# Reading a nanobody interface with RaiA

The target is RaiA, a ribosome-associated translation inhibitor from Bacteroidota. The site spans several β-strands, a neighboring helix and a loop, and it mixes hydrophobic side chains with acidic and basic ones.

Target sequence: MEIKIHSVHFHADQKLIDFINDKLSRIEQIFDKIHEAEVFLKLDANSHEVRDKIAEIKLNLPGKILFCEERSKVFEESVDEAVSHMLRQVKKYKEKIQGE

Starting nanobody (VHH) sequence: QVQLVESGGGLVQPGGSLRLSCAASGFIFSYRPMNWVRQPPGKGLEWVSAISGDGSFIYYADSVEGRFTIIRDNDKKMVYLQMTSLKTEDTAVYYCARVRSVLVSEYYPDDGPEGQGTQVTVSS

Computed backbone of the complex, before any changes:
């Protein structure tokens, strides 16, 4: 699985990058035929909002695209929520194509 | 309390156009990706289109791609569906809905409609 992490108009530190890579590896462990995972880290332009850390995850599966968007007070929480939703959907996809 | 109010439906001839509107309230609209889904007569819900919170990702069902356009206005808390080249098979009650979990290229909503919907009838 190819992993691309984009921080939109800010610099993501290495600790955050390592956290994201670790969470995405759990998705690949469930289903190893994923072509690509793209993560977009965004700050909401409305600076008065507490929950302004957005994580968008796009998975390119054989014949299907999955996309999830979560926001929270910190990027790690947004990523963790988005990965949790993705794990559920990747399991459903795997079961459908493998009959499990 | 969440409300989604659909409007803009009507009776049109094949090849005609309509613009559906969805007015959202009771939640932070820009935080939520949004769907259009439809229910043809005597059939179950069918996914039509989806748009991400900031509008950067847009998806359409194959049956409507090239004919329908989803648009959102986060300032006005509105989502629209611009429909053109309408066909009799587009006849349905149309609903907007919040995306709960995952936005897909072929979406089957886990949650049902949240509003009353708007009737679109395409008939000669």
């Amino acid at each position: 699985m190819e992993i691309k992490i984009h921080s939109v108009h800010f610099h993501a530190d290495q600790k955050l990058i390592d956290f994201i890579n670790d969470k995405l590896s759990r998705i690949e462990q469930i289903f190893d035929k994923i072509h690509e995972a793209e993560v977009f880290l965004k700050l909401d332009a409305n600076s008065h909002e507490v929950r302004d850390k957005i994580a968008e995850i796009k998975l390119n599966l054989p014949g299907k695209i999955l996309f999830c968007e979560e926001r929270s007070k910190v990027f790690e929480e947004s990523v963790d929520e988005a990965v949790s939703h993705m794990l559920r959907q990747v399991k459903k996809y795997k079961e459908k194509i493998q009959g499990e | 309390q969440v409300q989604l109010v659909e409007s803009g439906g009507g009776l049109v001839q094949p090849g005609g156009s309509l613009r559906l509107s969805c007015a959202a309230s009771g939640f932070i609209f820009s935080y939520r990706p949004m769907n259009w889904v439809r229910q043809p007569p005597g059939k179950g819900l069918e996914w039509v289109s989806a748009i991400s919170g900031d509008g950067s990702f847009i998806y359409y069902a194959d049956s409507v791609e090239g004919r329908f356009t989803i648009i959102r206005d986060n300032d006005k808390k509105m989502v629209y569906l611009q429909m053109t080249s309408l066909k009799t098979e587009d006849t349905a009650v149309y609903y907007c809905a919040r995306v709960r979990s995952v936005l897909v290229s072929e979406y089957y909503p886990d949650d049902g409609p949240e509003g009353q919907g708007t009737q679109v009838t395409v008939s000669s």

Residues are numbered sequentially along each chain, not by an antibody convention. None of these binders has been made or assayed, so all structures and effects on binding are predictions. Each variant carries one edit and is compared with the reference, the best design up to that point.

## CDR3 and the target's strands

In the starting design, the binder's third complementarity-determining region (CDR3) runs alongside a target strand, pairing with its backbone and reaching toward the helix.

The first edit, p.Leu103Trp, enlarges a CDR3 side chain and is predicted to leave the stability of the complex about the same. Leu103 rests against target Phe67 and shares a backbone hydrogen bond with it. Trp103 instead lies among target Leu61, Lys64, Leu66, Gln89 and Tyr93, and hydrogen-bonds to Gln89.

Nearby, binder Arg100 gains a backbone hydrogen bond to target Glu69, a salt bridge to Glu70 and contact with His85, while binder Val102 loses target Leu66, His85 and Gln89. These changes plausibly cancel, and the starting design remains the reference.

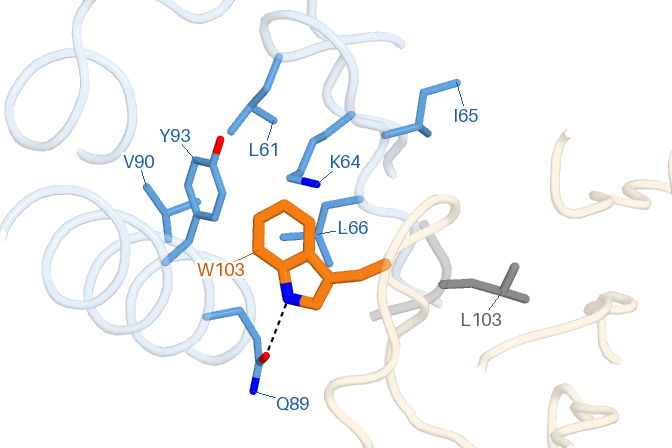
The p.Leu103Trp site near target Leu66, Gln89 and Tyr93, with the old binder laid onto the new pose, the old side chain gray, the new one orange and target residues blue. Here and below, any dashes link polar atoms that lie close in one sampled model; a bond that most other predictions lack is treated as absent in the text.

## CDR1 and CDR2

In CDR1, p.Tyr31Leu is predicted to destabilize the complex greatly. Tyr31 hydrogen-bonds to Glu49 in a target loop and leans against target Arg71. Leucine has neither the hydroxyl for that bond nor a flat ring to lay against arginine. This may explain the loss, although the variant cannot be placed reliably on the target. Tyr31 is kept.

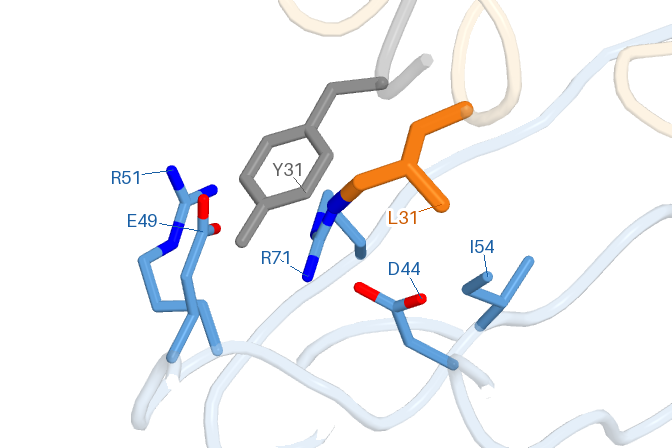
The p.Tyr31Leu site with target Glu49, Arg51 and Arg71.

The CDR2 edit p.Ser52Tyr gives a large predicted loss. Ser52 only grazes target Phe67 and Glu69, but light contact need not mean spare room. A tyrosine ring may be too large here, though the variant's binding geometry is too uncertain to show a clash. The reference is unchanged.

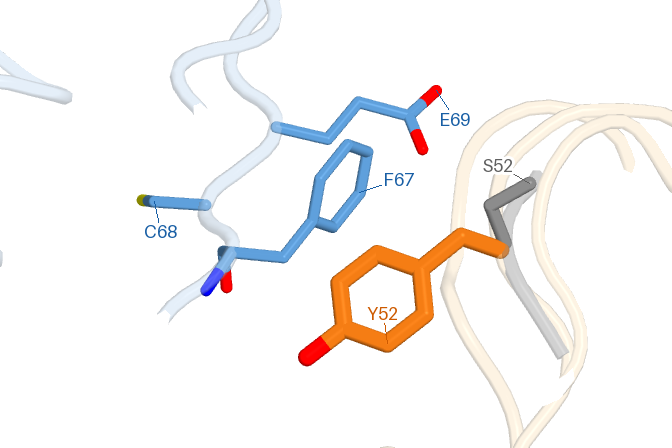
The p.Ser52Tyr variant laid onto the earlier design's pose, with target Phe67, Cys68 and Glu69.

## CDR3 between helix and strand

For p.Asp110Ala, farther along CDR3, the predicted effect is negative. Asp110 sits at the fringe of the interface, just reaching Gln89 and Lys92 on the target helix. Alanine might remove a loose attraction to the lysine or alter the shape of the binder's loop, but there is no dependable model of this complex to settle the matter. Asp110 stays.

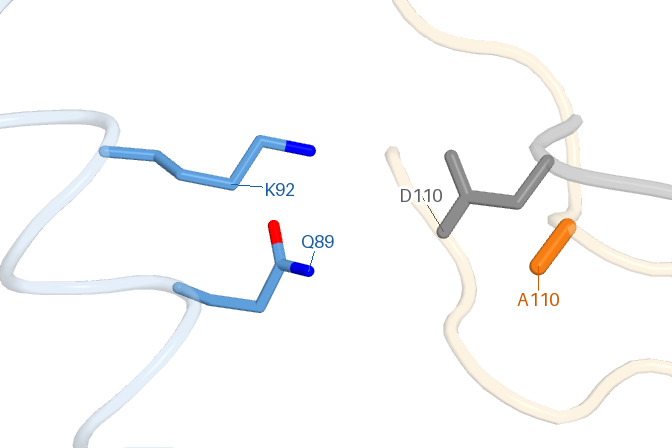
The p.Asp110Ala variant laid onto the earlier design's pose, with target Gln89 and Lys92.

Two residues away, p.Tyr108Asp is predicted to stabilize the complex greatly. Tyr108 has no persistent partner on the target, whereas Asp108 forms a salt bridge with target Lys92. Elsewhere, binder Tyr31 loses a hydrogen bond to target Arg71. A short acidic side chain appears to suit this polar, basic stretch of helix better than a bulky ring, although the edit cannot separate adding the charge from removing the ring. This variant becomes the reference.

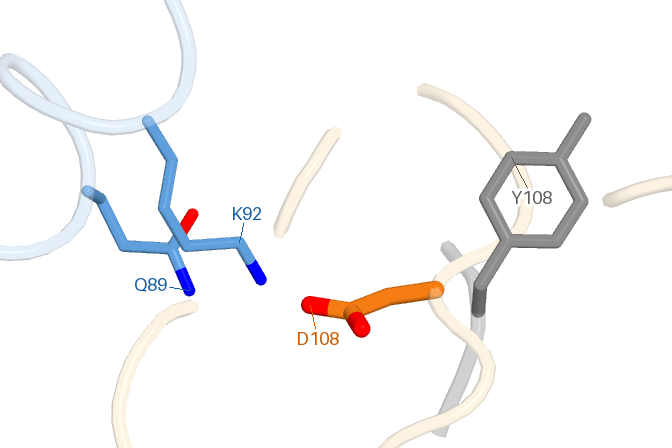
The p.Tyr108Asp site with target Gln89 and Lys92.

Back beside the target strand, p.Val104His brings a large predicted loss. Valine and histidine both touch target Lys64 and Leu66, so the contacts do not explain the difference. Valine is hydrophobic and β-branched, which favors an extended backbone, and the larger, more polar histidine may support strand pairing less well. The edit is dropped.

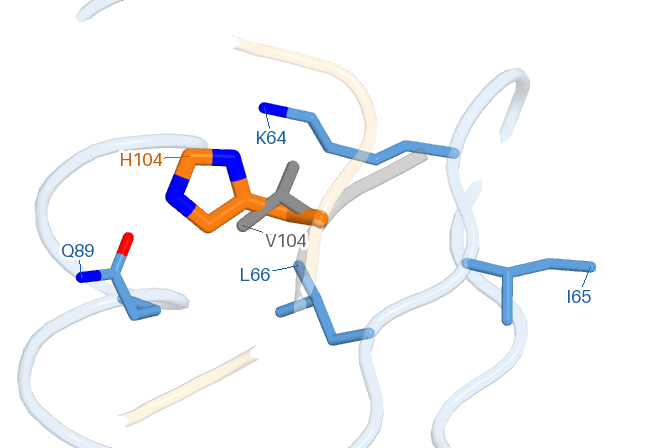
The p.Val104His site with target Lys64, Ile65 and Leu66.

At the same position, p.Val104Gln is predicted to destabilize the complex. Glutamine keeps contact with target Leu66 and replaces valine's packing against Lys64 with a hydrogen bond. Such a bond competes with water and restrains a flexible side chain, so it may return little. Both substitutions suggest a preference for a compact, nonpolar residue, and Val104 is retained.

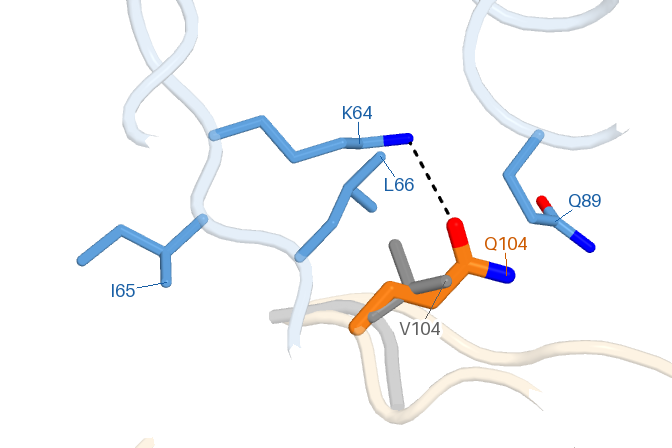
The p.Val104Gln site with target Lys64, Ile65 and Leu66.

## Polar contacts across the three loops

In CDR2, p.Gly53Ser yields a predicted gain. Gly53 hydrogen-bonds to target Glu69 through its backbone, and serine preserves that bond while adding one from its hydroxyl. Binder Phe57 also shifts from target Phe40 and Glu56 toward Lys58. The likeliest benefit is a small hydrogen-bond donor placed beside a carboxylate that the backbone already holds. Ser53 joins Asp108 in the reference.

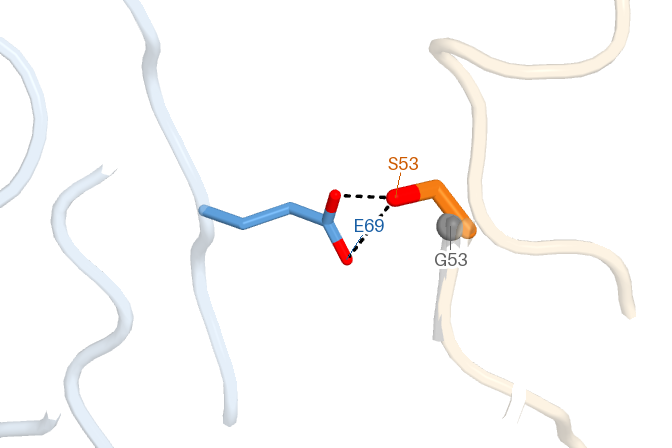
The p.Gly53Ser site with target Glu69.

The predicted effect of p.Asp108Gln in CDR3 is roughly neutral. In the current reference, Asp108 only brushes target Gln89 and Lys92, and glutamine retains just a faint contact with Gln89. Binder Phe57 meanwhile regains target Phe40 and Glu56. Since an uncharged residue does about as well, the earlier gain at position 108 may owe more to replacing tyrosine than to the salt bridge. The reference keeps Asp108.

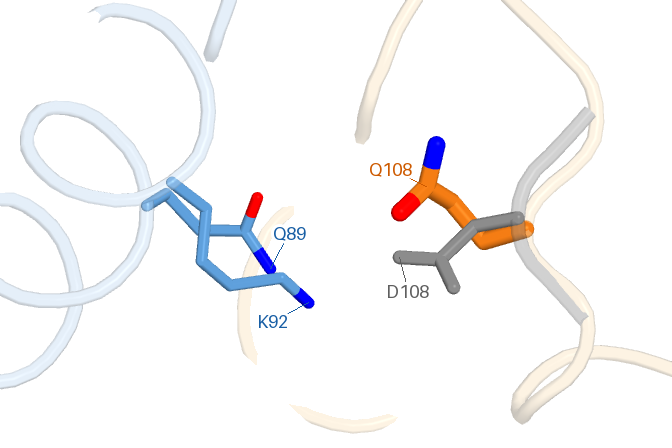
The p.Asp108Gln site with target Gln89 and Lys92.

In CDR1, p.Tyr31Ser has a negative predicted effect. Tyrosine's hydrogen bond to target Glu49 and its contact with Arg71 both disappear, and serine finds no lasting replacement. Both residues carry a hydroxyl, but serine's is probably too close to the backbone to reach the glutamate. Tyr31 is carried forward.

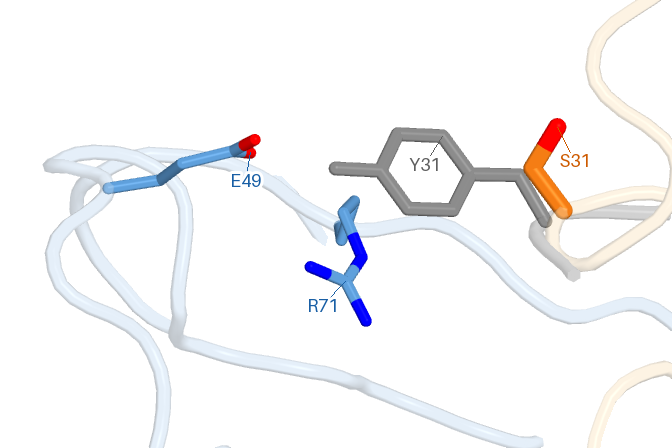
The p.Tyr31Ser site with target Glu49 and Arg71.

## Along the strand that carries target Phe67

The CDR3 edit p.Val102Thr is predicted to destabilize the complex. Val102 nestles between Leu66 and Cys68 on the target strand and His85, Met86 and Gln89 on the helix. Threonine keeps only the contact with Gln89. The two side chains are nearly the same shape, so the loss probably reflects exchanging a methyl for a hydroxyl in a largely nonpolar groove. Valine stays.

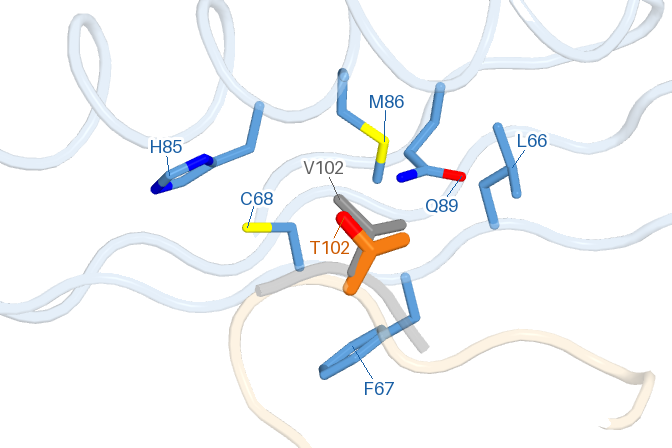
The p.Val102Thr site with target Leu66, Cys68, His85, Met86 and Gln89.

With p.Phe57Leu in CDR2, there is a large predicted loss. Phe57 lies against target Lys58 and Phe67, whereas leucine reaches only Phe67. Hydrophobicity alone seems insufficient: a broad ring can meet another aromatic group while also covering the aliphatic stem of a charged neighbor. The reference retains Phe57.

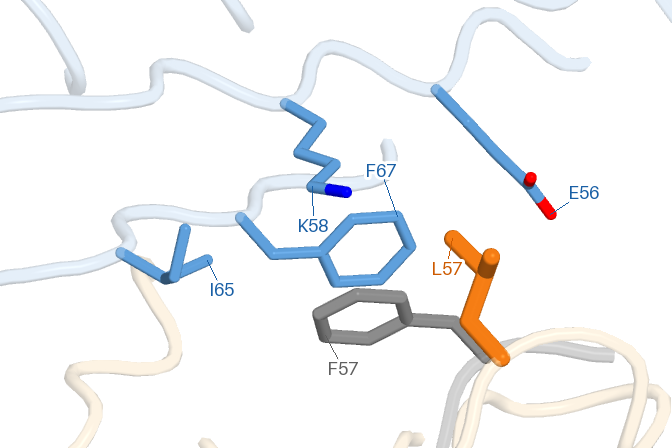
The p.Phe57Leu site with target Glu56, Lys58 and Phe67.

For p.Ser105Gly in CDR3, the predicted effect is positive. Ser105 hydrogen-bonds to the backbone of target Ile65 through both its own backbone and its hydroxyl, while glycine makes no consistent target contact. Elsewhere, binder Tyr31 gains packing against target Glu49, and binder Phe57 trades target Lys58 for Phe40 and Glu56. Binder Ser101 and Val102 lose packing against target His85 and Leu66, respectively.

The local contacts do not account for the gain. One possibility is that glycine, which can adopt backbone angles unfavorable to other residues, lets the loop settle with less strain. Gly105 enters the reference alongside Ser53 and Asp108.

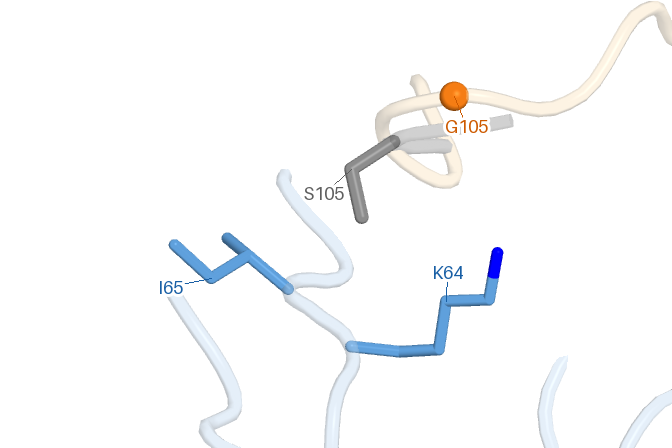
The p.Ser105Gly site with target Lys64 and Ile65.

## The target's loop and sheet face

In CDR1, p.Tyr31Lys produces a predicted loss. Tyr31 now rests against target Glu49 and Arg71 while hydrogen-bonding to the glutamate. Lysine forms a salt bridge with Glu49, still touches Arg71 and adds a backbone hydrogen bond to it, but also brings a positive charge close to that arginine. Repulsion may offset the new bonds. Since leucine and serine also fall short, the missing phenolic ring is the simplest shared explanation, and Tyr31 remains.

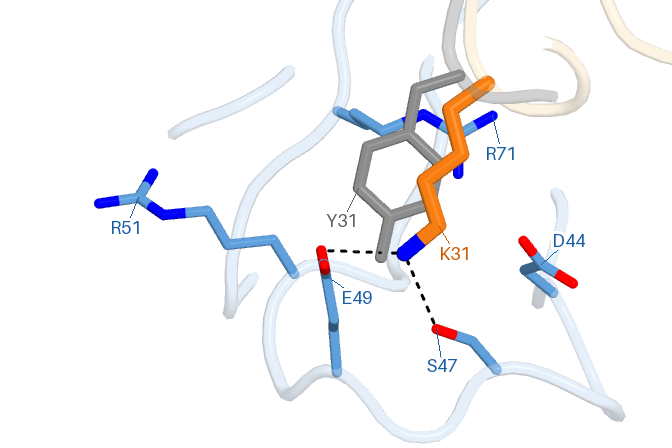
The p.Tyr31Lys site with target Glu49, Arg51 and Arg71.

The CDR2 edit p.Ser56Leu is predicted to destabilize the complex. Ser56 hydrogen-bonds to target Lys42, whereas leucine only skims it, and binder Tyr59 also loses contact with target Ile65. A hydrocarbon side chain cannot accept a hydrogen bond from lysine, which probably contributes to the loss. The edit is not kept.

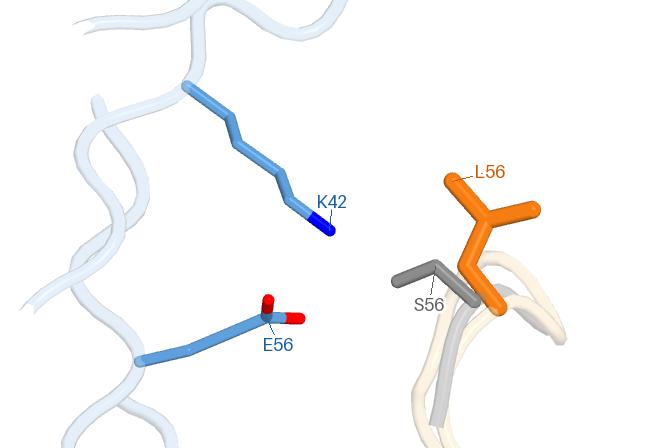
The p.Ser56Leu site with target Lys42 and Glu56.

Nearby, p.Ser52Ile has a strongly negative predicted effect. Ser52 sits against target Phe67 in this reference, and so does isoleucine. The differences appear elsewhere: binder Phe57 loses target Glu56, and binder Arg100 loses its backbone hydrogen bond to target Glu69. The added bulk may wedge the surfaces apart enough to disturb both CDR2 and CDR3. Serine is retained.

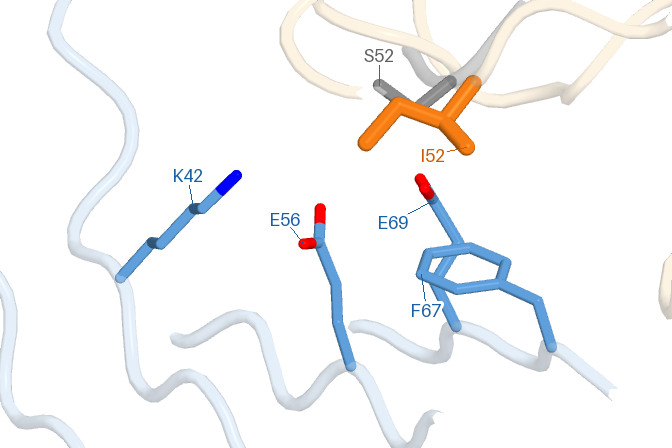
The p.Ser52Ile site with target Glu56, Phe67 and Glu69.

Repeated on the current reference, p.Ser52Tyr again gives a large predicted loss. Serine fits against target Phe67, but the tyrosine variant has no trustworthy bound arrangement to compare with it. The results for isoleucine and for tyrosine in both backgrounds suggest that there is room here for only a small side chain. The reference stands.

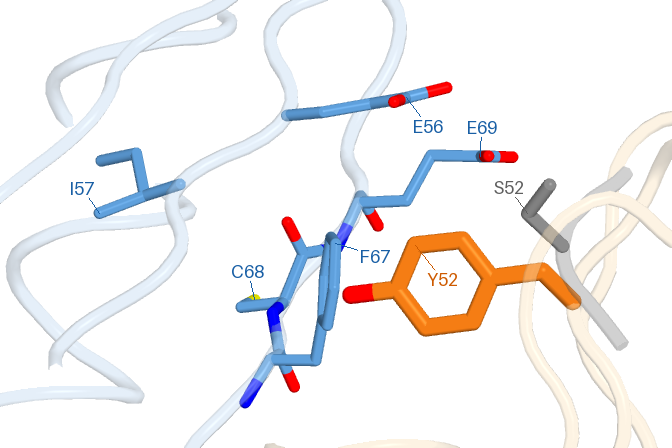
The p.Ser52Tyr variant laid onto the earlier design's pose, with target Glu56, Phe67 and Glu69.

## The whole interface

The best design combines p.Gly53Ser, p.Ser105Gly and p.Tyr108Asp. It shows a large predicted gain over the start, and its interface is modelled with confidence.

Final sequence: QVQLVESGGGLVQPGGSLRLSCAASGFIFSYRPMNWVRQPPGKGLEWVSAISSDGSFIYYADSVEGRFTIIRDNDKKMVYLQMTSLKTEDTAVYYCARVRSVLVGEYDPDDGPEGQGTQVTVSS

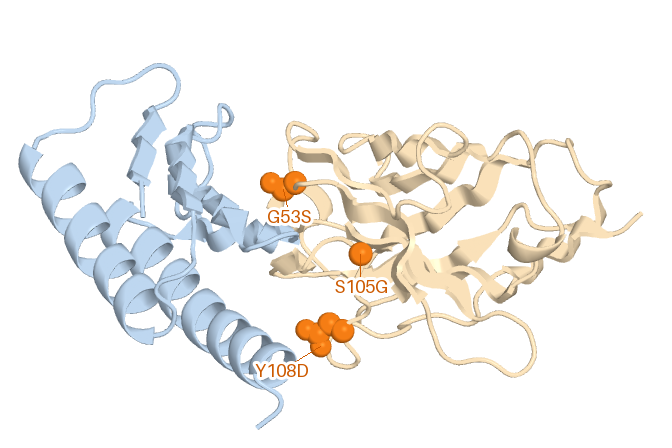
The final complex, with the target pale blue, the binder pale orange and the side chains that differ from the start as orange spheres.

The predictions favor a CDR3 that pairs with the target strand. In the final model, binder Arg100, Val102 and Val104 make backbone hydrogen bonds to target Glu69, Phe67 and Ile65, respectively. Salt bridges flank this pairing, from binder Arg100 to target Glu70, binder Glu106 to target Lys64 and Lys96, and binder Asp108 to target Lys92. Compact, nonpolar valines are favored at binder positions 102 and 104, and glycine at 105. Position 103 accepts leucine or tryptophan, and 108 accepts aspartate or glutamine.

In the other loops, the predictions favor aromatic rings supported by small polar residues. Binder Tyr31 spans target Glu49 and Arg71, and binder Phe57 covers target Phe40, Glu56 and Phe67. Serines suit binder positions 52, 53 and 56, where they meet target Phe67, Glu69 and Lys42, respectively.

The changes to avoid, on these predictions, are added bulk at binder position 52, loss of the ring at 31 or 57, polar replacements at 102 or 104, leucine at 56 and tyrosine at 108.